# A nanobody against a NIPSNAP protein

The target is a NIPSNAP protein from Flavobacteriaceae.

Target sequence: MITCHLKYIIDPYQLAAFEDYSKRWIKIVNRLGGQHHGYFMPSEGANNIAYALFSFPSFADYENYRKKMFSKDDKECVEAFKIAEDTRCIISYERNFLRPVFE

Starting nanobody, numbered sequentially along its chain: EVQLVESGGGVVQPGGSLRLSCAASGFTDDDGSMYWYRQAAGIERELIASITYEGDTTYVKSVKGRFTISRDNSENTMYLQMNSLRAEDTGLYYCAKADWIDDSSSDSEFPFVLYWGQGTLVTVSS

Structure prediction before any mutation:
């Protein structure tokens, strides 16, 4: 099992757009064979940093997910990505893959 | 080859008008959103206006009501009509356009890439 950690630098004037983006991606990841652990929006502290965590059984499953998420045939993915394109809510991101530890 | 070519910059008096154009060519997908950015000396480039393929527009507060973004999808060209120009509007104006690239093997989190023009200089002075 692998866990993807995303740190987002977001436009603080586009938090509503990023939240819509986030809710869509929770559903999409779960549909495409992952387990989404949630998006974590600014609360106290910095007003422009958000995080997301989701897992796949293997890197091969993650690669299949990427093929599907980049497909123009998947309307849900296209609509979610259009939010980021149209609003420029995501300024930058950092993605790391982690090995989860249980118990 | 992807190209964005801006034109229409120049010197104008305060209260004057200019119309910028940006011709796009060589894009994989022509239906990406287009943007105008502005960079004043010593300042980071700022987004000032955007337009989707469907014609939905956004503006930053400092230009809303004075600037009008438009696009002609048949000519793959975007325009910025700038009215009531002020000294603080002086800067280098960049055209940008999203291109949707189906490359799931890349490191990108997004299926789109932003391309940039060379910029056109606007100077507002008496």
């Amino acid at each position: 099992m692998i866990t993807c950690h995303l740190k987002y630098i977001i436009d603080p004037y586009q938090l509503a757009a990023f939240e819509d983006y986030s809710k869509r991606w929770i559903k999409i990841v779960n549909r495409l064979g992952g387990q989404h652990h949630g998006y974590f929006m600014p609360s106290e502290g910095a007003n422009n940093i958000a995080y997301a965590l989701f897992s796949f059984p293997s890197f091969a499953d993650y690669e299949n997910y990427r093929k599907k998420m980049f497909s123009k045939d998947d309307k849900e993915c296209v609509e979610a990505f259009k939010i980021a394109e149209d609003t420029r809510c995501i300024i930058s991101y950092e993605r790391n893959f982690l090995r989860p530890v249980f118990e | 080859e992807v190209q964005l070519v801006e034109s229409g910059g120049g010197v104008v008096q305060p209260g004057g008008s200019l119309r910028l154009s940006c011709a796009a060519s060589g894009f994989t997908d022509d239906d990406g959103s287009m943007y105008w950015y502005r960079q004043a000396a010593g300042i980071e480039r700022e987004l000032i206006a955007s337009i989707t393929y469907e014609g939905d527009t956004t503006y930053v507060k400092s230009v809303k009501g004075r600037f009008t973004i438009s696009r002609d999808n048949s000519e793959n060209t975007m325009y910025l009509q700038m009215n009531s120009l002020r000294a603080e509007d002086t800067g280098l104006y960049y055209c940008a356009k999203a291109d949707w690239i189906d490359d799931s093997s890349s490191d990108s989190e997004f299926p789109f890439v932003l391309y940039w023009g060379q910029g056109t200089l606007v100077t507002v002075s008496s």

All structures and effects on binding described here come from computation, not from measurement.

## CDR3 and the helical face of the target

Problem: What does A98S, which adds a hydroxyl at the base of the binder's CDR3, do?

Solution: Computed binding goes up. Ala98 rests against target Glu85, and Ser98 keeps that contact while adding a hydrogen bond. A small donor appears to suit this carboxylate. The variant becomes the incumbent, the best design so far and the basis for the next step.

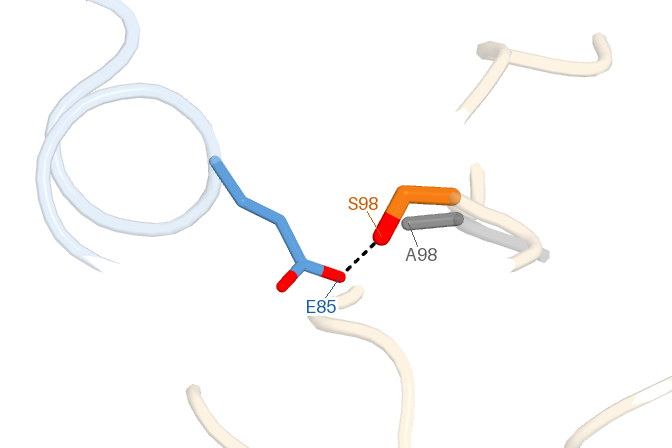
A98S beside target Glu85, with the old side chain gray, the new one orange and target residues blue. Here and below, any dashes link polar atoms that lie close in one sampled model; the text counts only contacts that most of the models share.

Problem: How does the incumbent respond to P111Y, farther along CDR3?

Solution: It is predicted to bind far worse, so proline stays. Pro111 lies against target Phe70 and Phe81, whereas the variant has no reliable bound structure. Tyrosine may be too bulky here, or the loop may need proline's rigidity.

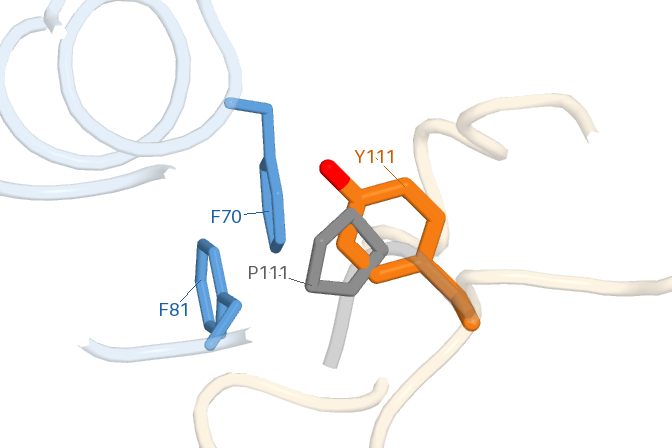
P111Y with target Phe70 and Phe81.

Problem: What follows from S98K, a positive charge at the base of CDR3?

Solution: A large predicted loss. Ser98 hydrogen-bonds to target Glu85, and although lysine could in principle pair with that acid, the variant cannot be placed with confidence. The position probably has room only for a short side chain, and Ser98 is kept.

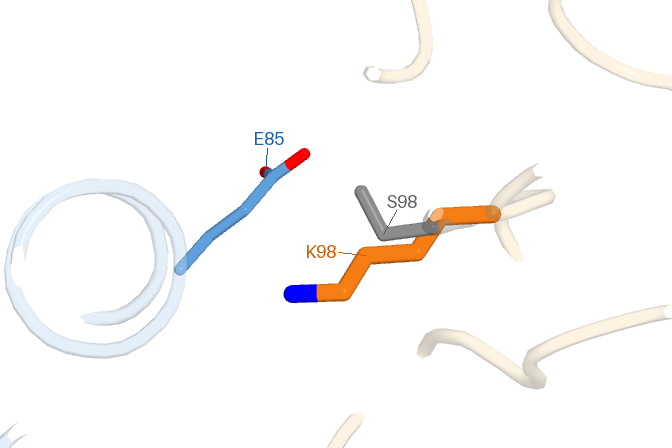
S98K with target Glu85.

Problem: What happens when F110L trades a CDR3 ring for a branched hydrocarbon?

Solution: Computed binding is about the same, and the incumbent keeps Phe110. Leucine still meets target Phe81, Ile90 and Tyr93 but no longer reaches Tyr21. Nearby, binder Ser108 gains a hydrogen bond to target Tyr93, and binder Glu109 a salt bridge to target Arg66, which may compensate.

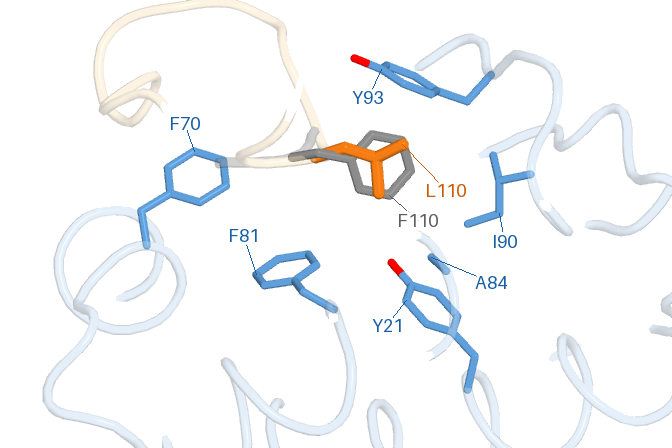
F110L among target Tyr21, Phe81, Ile90 and Tyr93.

## CDR1 and CDR3 side by side

Problem: How do D31W in CDR1 and I101V and S108F in CDR3 fare together?

Solution: The variant is a far poorer predicted binder and is set aside. In the incumbent, Asp31 and Ile101 only graze target Lys82 and Phe70, respectively, while Ser108 has a backbone hydrogen bond with target Arg66. The new aromatics may crowd the interface, but no dependable pose emerges, and no single replacement can be blamed.

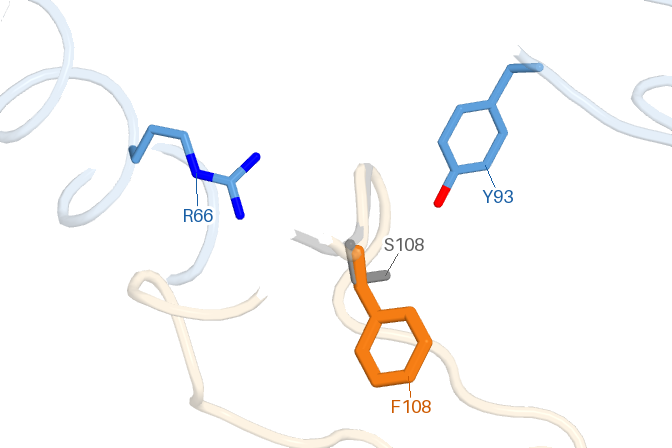
S108F with target Arg66 and Tyr93.

Problem: What is the effect of Y35L in CDR1?

Solution: It is computed to be unfavorable, so Tyr35 remains. Tyrosine lies against target Arg88 and hydrogen-bonds to the backbone of target Glu85. Leucine keeps only the Arg88 contact. The missing bond is one possible cause; another is that a flat ring fits against arginine better than a branched chain does.

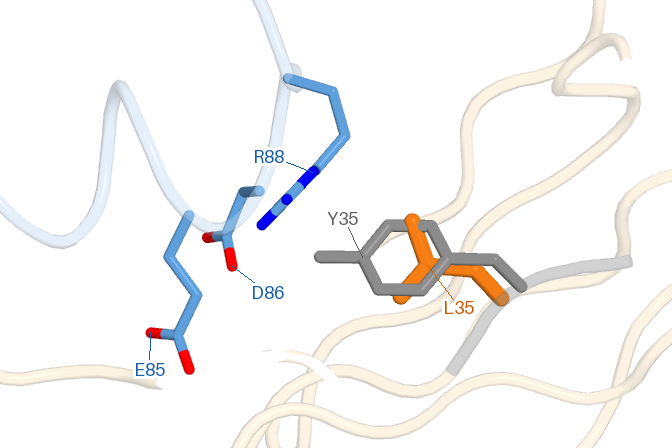
Y35L with target Glu85, Asp86 and Arg88.

Problem: G32R puts a long, charged side chain into CDR1. Which way does the prediction move?

Solution: The design is predicted to bind better and becomes the incumbent. Gly32 hardly reaches target Glu85, while Arg32 forms a salt bridge with it. Binder Glu54 also gains a salt bridge to target Lys82. Better charge pairing along this helix is the likely benefit.

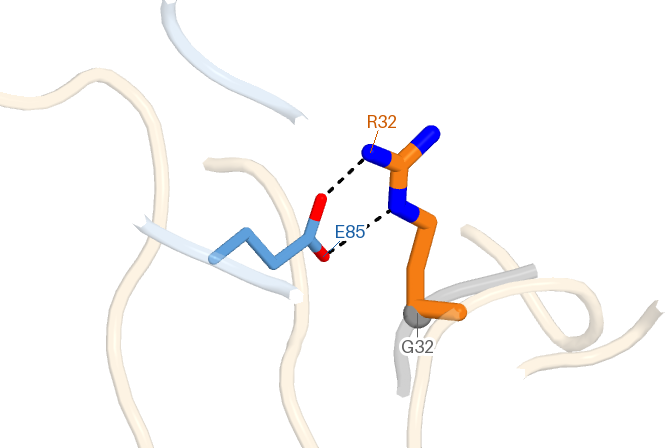
G32R with target Glu85.

Problem: And V113K, a positive charge near the end of CDR3?

Solution: Computed binding goes down, and valine is retained. Neither side chain has a lasting contact with the target, but binder Trp100 loses its packing against target Val78 and Phe81. The effect seems indirect, perhaps a change in how the loop sits.

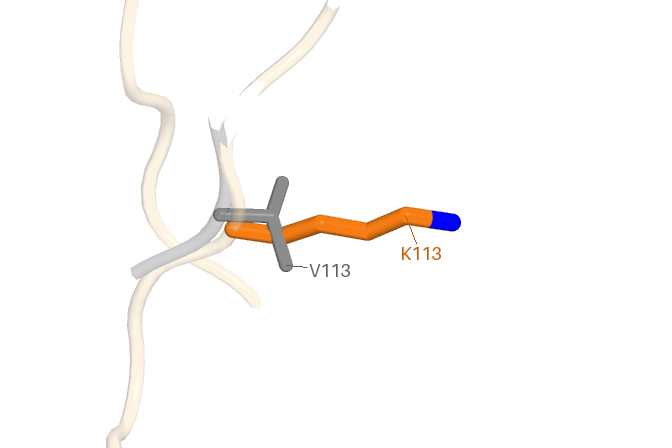
V113K, with no target residue close enough to be drawn.

## The CDR3 loop and its neighbors

Problem: What comes of combining Y35D in CDR1 with S104M and F110R in CDR3?

Solution: The predicted loss is large, and the incumbent stands. Its Tyr35 contacts target Glu85 and Arg88, its Ser104 touches target Phe70, and its Phe110 sits among target Tyr21, Phe81, Ile90 and Tyr93. The variant yields no trustworthy complex. Burying a charge in that hydrophobic pocket is a plausible cause, though this step does not isolate it.

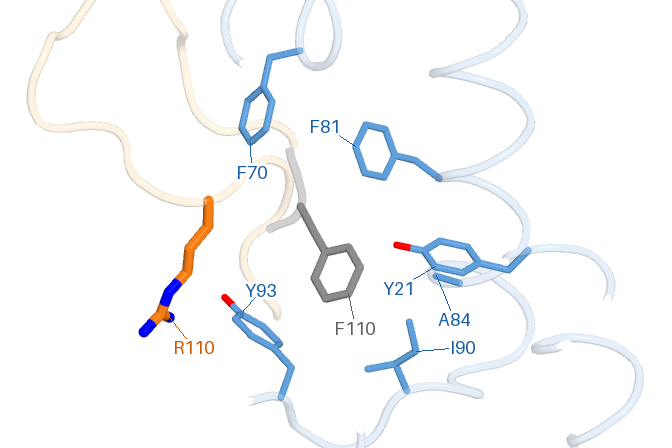
F110R, laid onto the earlier design's pose, among target Tyr21, Phe81, Ile90 and Tyr93.

Problem: How does W100D, from a large ring to a small acid in CDR3, turn out?

Solution: It gives a poorer predicted binder and is dropped. Trp100 spreads over target Lys72, Val78, Phe81 and Glu85, and hydrogen-bonds to Glu85. Asp100 offers only a salt bridge to Lys72, while binder Asp29 loses its own bridge to that lysine. The design seems to surrender broad packing just to exchange one ion pair for another.

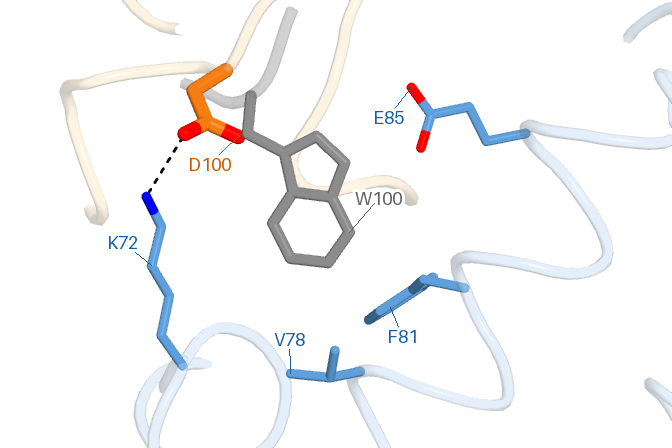
W100D with target Lys72, Val78, Phe81 and Glu85.

Problem: What do R32L in CDR1 and F110V and L114E in CDR3 do jointly?

Solution: Computed binding falls steeply, and none is kept. Binder Leu32 cannot form the salt bridge to target Glu85, and Val110 touches only Phe81 in the target's pocket. Binder Glu114 turns a packing contact with target Arg88 into a salt bridge, but framework Leu47 loses that arginine, and binder Glu54 comes near the like charge of target Asp86. Together, the costs apparently outweigh the new polar contacts.

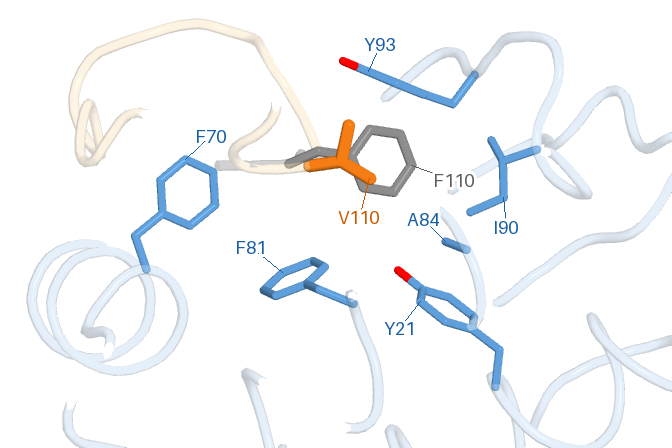
F110V among target Tyr21, Phe81, Ile90 and Tyr93.

Problem: Where do D107M, E109I and P111Y, all in CDR3, leave the design?

Solution: It is predicted to bind far worse, so the incumbent holds. Binder Asp107 and Glu109 both form salt bridges with target Arg95, and Glu109 also contacts target Leu6 and Tyr93. Hydrophobic replacements cannot supply those bridges, and the variant's placement is uncertain. Yet P111Y was a large predicted loss alone, so the value of the acids remains open.

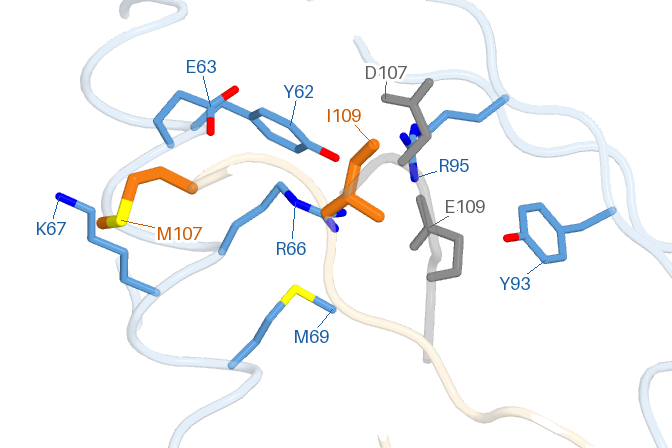
E109I and D107M, laid onto the earlier design's pose, near target Arg66, Tyr93 and Arg95.

Problem: Y35W, S50R and F112Y enlarge a side chain in each CDR. What is the result?

Solution: The set is computed to be unfavorable and is not adopted. Binder Trp35 packs against target Glu85 and Arg88 without tyrosine's hydrogen bond. Binder Arg50 and Tyr112 gain hydrogen bonds to the target backbone at Asp86 and Glu85, respectively, but position 112 loses target Ala84. Binder Thr52, Glu54 and Trp100 also lose contacts, suggesting that the combined bulk disturbs the fit.

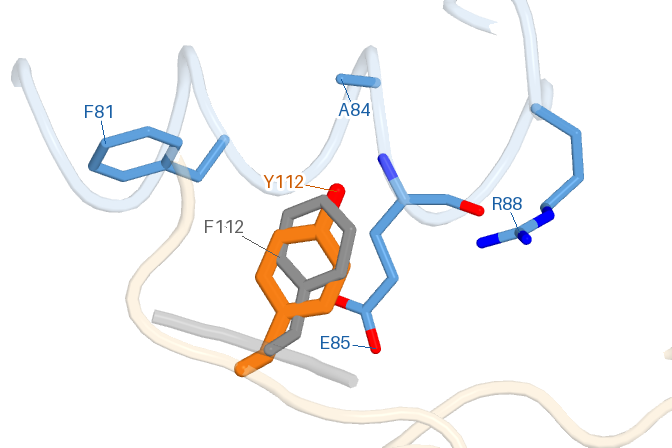
F112Y with target Phe81, Ala84, Glu85 and Arg88.

Problem: What does F110Y, a hydroxyl added to a CDR3 ring, bring?

Solution: A predicted loss, so phenylalanine stays. Tyr110 keeps target Phe81, Ile90 and Tyr93 but loses Tyr21. Leucine loses that contact too with little net effect, so this alone is not the explanation. More likely, the polar hydroxyl is poorly accommodated in the hydrophobic pocket.

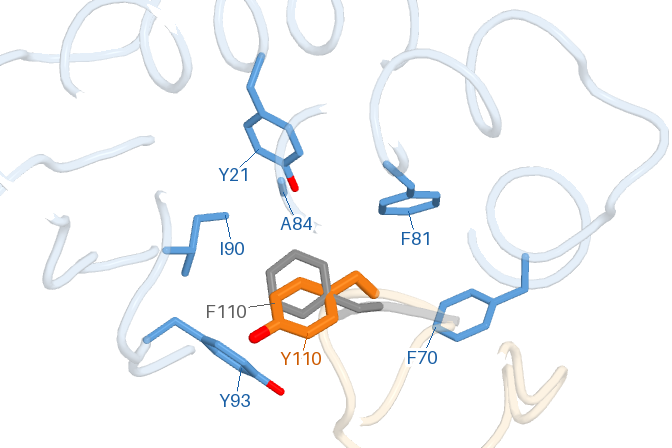
F110Y among target Tyr21, Phe81, Ile90 and Tyr93.

Problem: How does CDR3 take the replacement F112R?

Solution: Computed binding drops sharply, and Phe112 is retained. Its ring covers target Phe81, Ala84 and Glu85, while the arginine variant settles into no convincing pose. Despite the nearby acid, this spot appears to call for nonpolar packing.

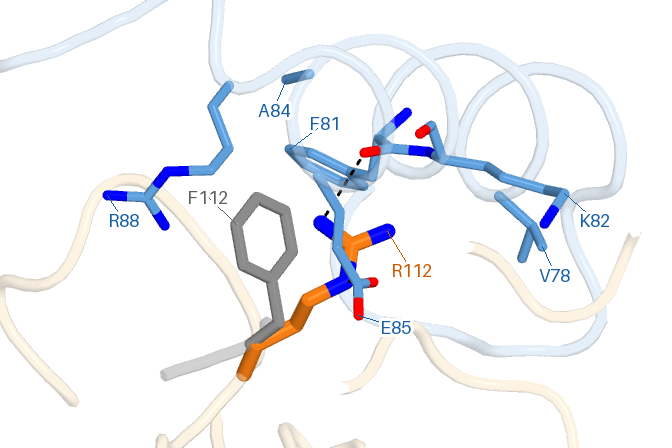
F112R with target Phe81, Ala84 and Glu85.

## CDR1, CDR2 and the end of the target helix

Problem: What happens with Y35F in CDR1, T58I in CDR2 and S106P in CDR3?

Solution: This is a better predicted binder, and all three replacements enter the incumbent. Phe35 keeps target Arg88 but gives up the hydrogen bond to the Glu85 backbone. Ile58 reaches target Thr87, where threonine had no stable contact. Pro106 preserves a backbone hydrogen bond with target Arg66 and may stiffen the loop. Binder Asp29 and Glu54 lose their salt bridges, and the net gain can be credited only to the set.

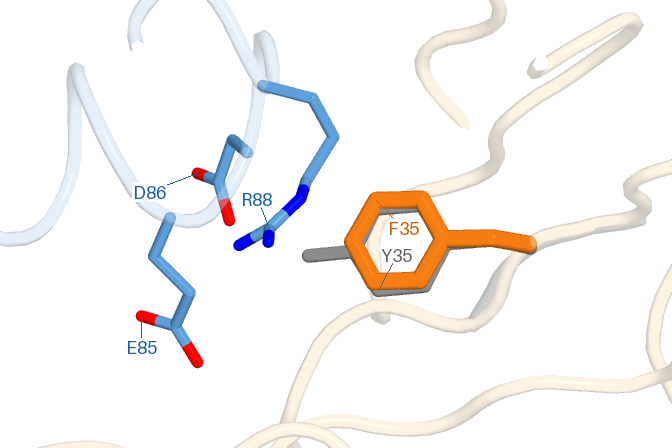
Y35F with target Glu85, Asp86 and Arg88.

Problem: S33A removes a hydroxyl from CDR1. What is the effect?

Solution: The variant is predicted to bind far worse, so serine stays. Ser33 hydrogen-bonds to target Asp86, which alanine merely brushes. Binder Trp100 also loses its hold on target Glu85, and binder Asp107 its salt bridge to target Arg95, although the binder's Asp29 and Glu54 bridges return. The hydroxyl may help align the wider interface.

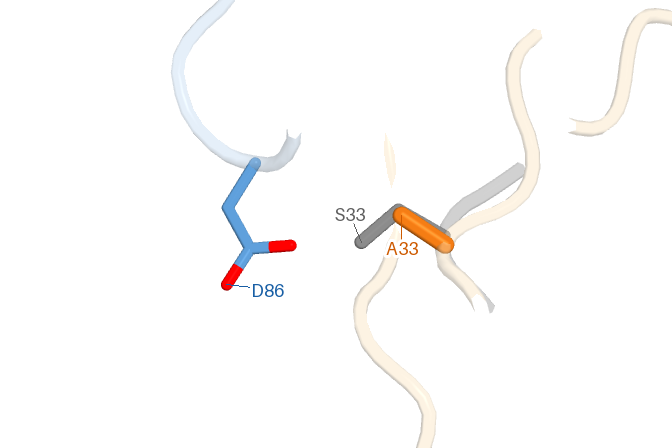
S33A with target Asp86.

Problem: How does F35W, a larger ring in CDR1, fare on its own?

Solution: Computed binding goes down, and the incumbent keeps Phe35. Tryptophan retains target Arg88 and adds contact with Glu85, but binder Ile58 leaves target Thr87 and binder Asp107 loses its bridge to target Arg95. The larger ring probably shifts the nanobody.

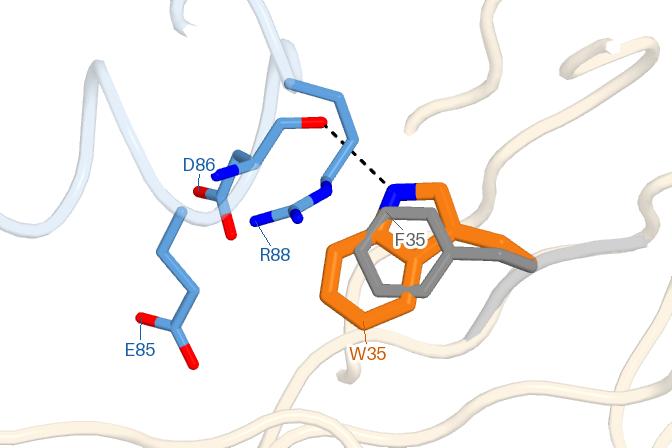
F35W with target Glu85, Asp86 and Arg88.

## The whole interface

The best design carries G32R, Y35F, T58I, A98S and S106P. It is predicted to bind far better than the starting nanobody, and its interface is modelled with confidence.

Final sequence: EVQLVESGGGVVQPGGSLRLSCAASGFTDDDRSMFWYRQAAGIERELIASITYEGDTIYVKSVKGRFTISRDNSENTMYLQMNSLRAEDTGLYYCAKSDWIDDSSPDSEFPFVLYWGQGTLVTVSS

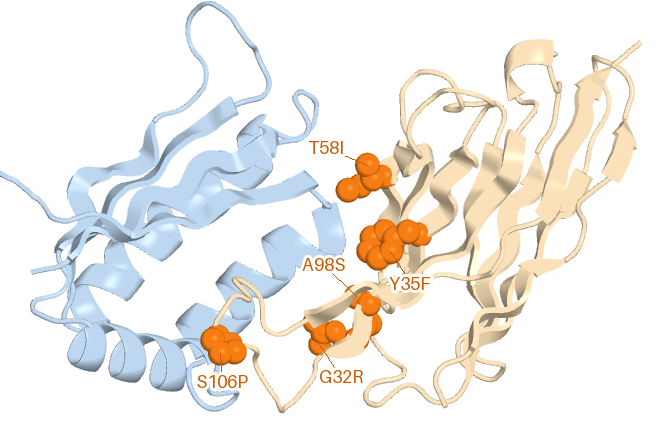
The final complex, with the target pale blue, the binder pale orange and side chains that differ from the start as orange spheres.

Around target Glu85 and Asp86, the predictions favor hydrogen-bond donors and positive charge matched to the available space: small serines at binder positions 33 and 98, and a long arginine at 32. Against target Arg88, they favor a single aromatic ring at binder position 35 over leucine or tryptophan.

On the hydrophobic surface around target Phe81, they favor the binder's Trp100, Pro111 and Phe112, with phenylalanine or leucine at 110. Binder Asp107 and Glu109 pair with target Arg95, and the backbone of that loop bonds to target Arg66, although those contributions are not isolated. Binder Ile58 and Pro106 are supported only in combination with Phe35.

The predictions disfavor charge at binder positions 100 and 112, lysine at 98 or 113, tyrosine at 110 or 111, and removal of the Ser33 hydroxyl. A new contact can come with losses elsewhere, so a replacement is best judged by its predicted effect on the whole interface.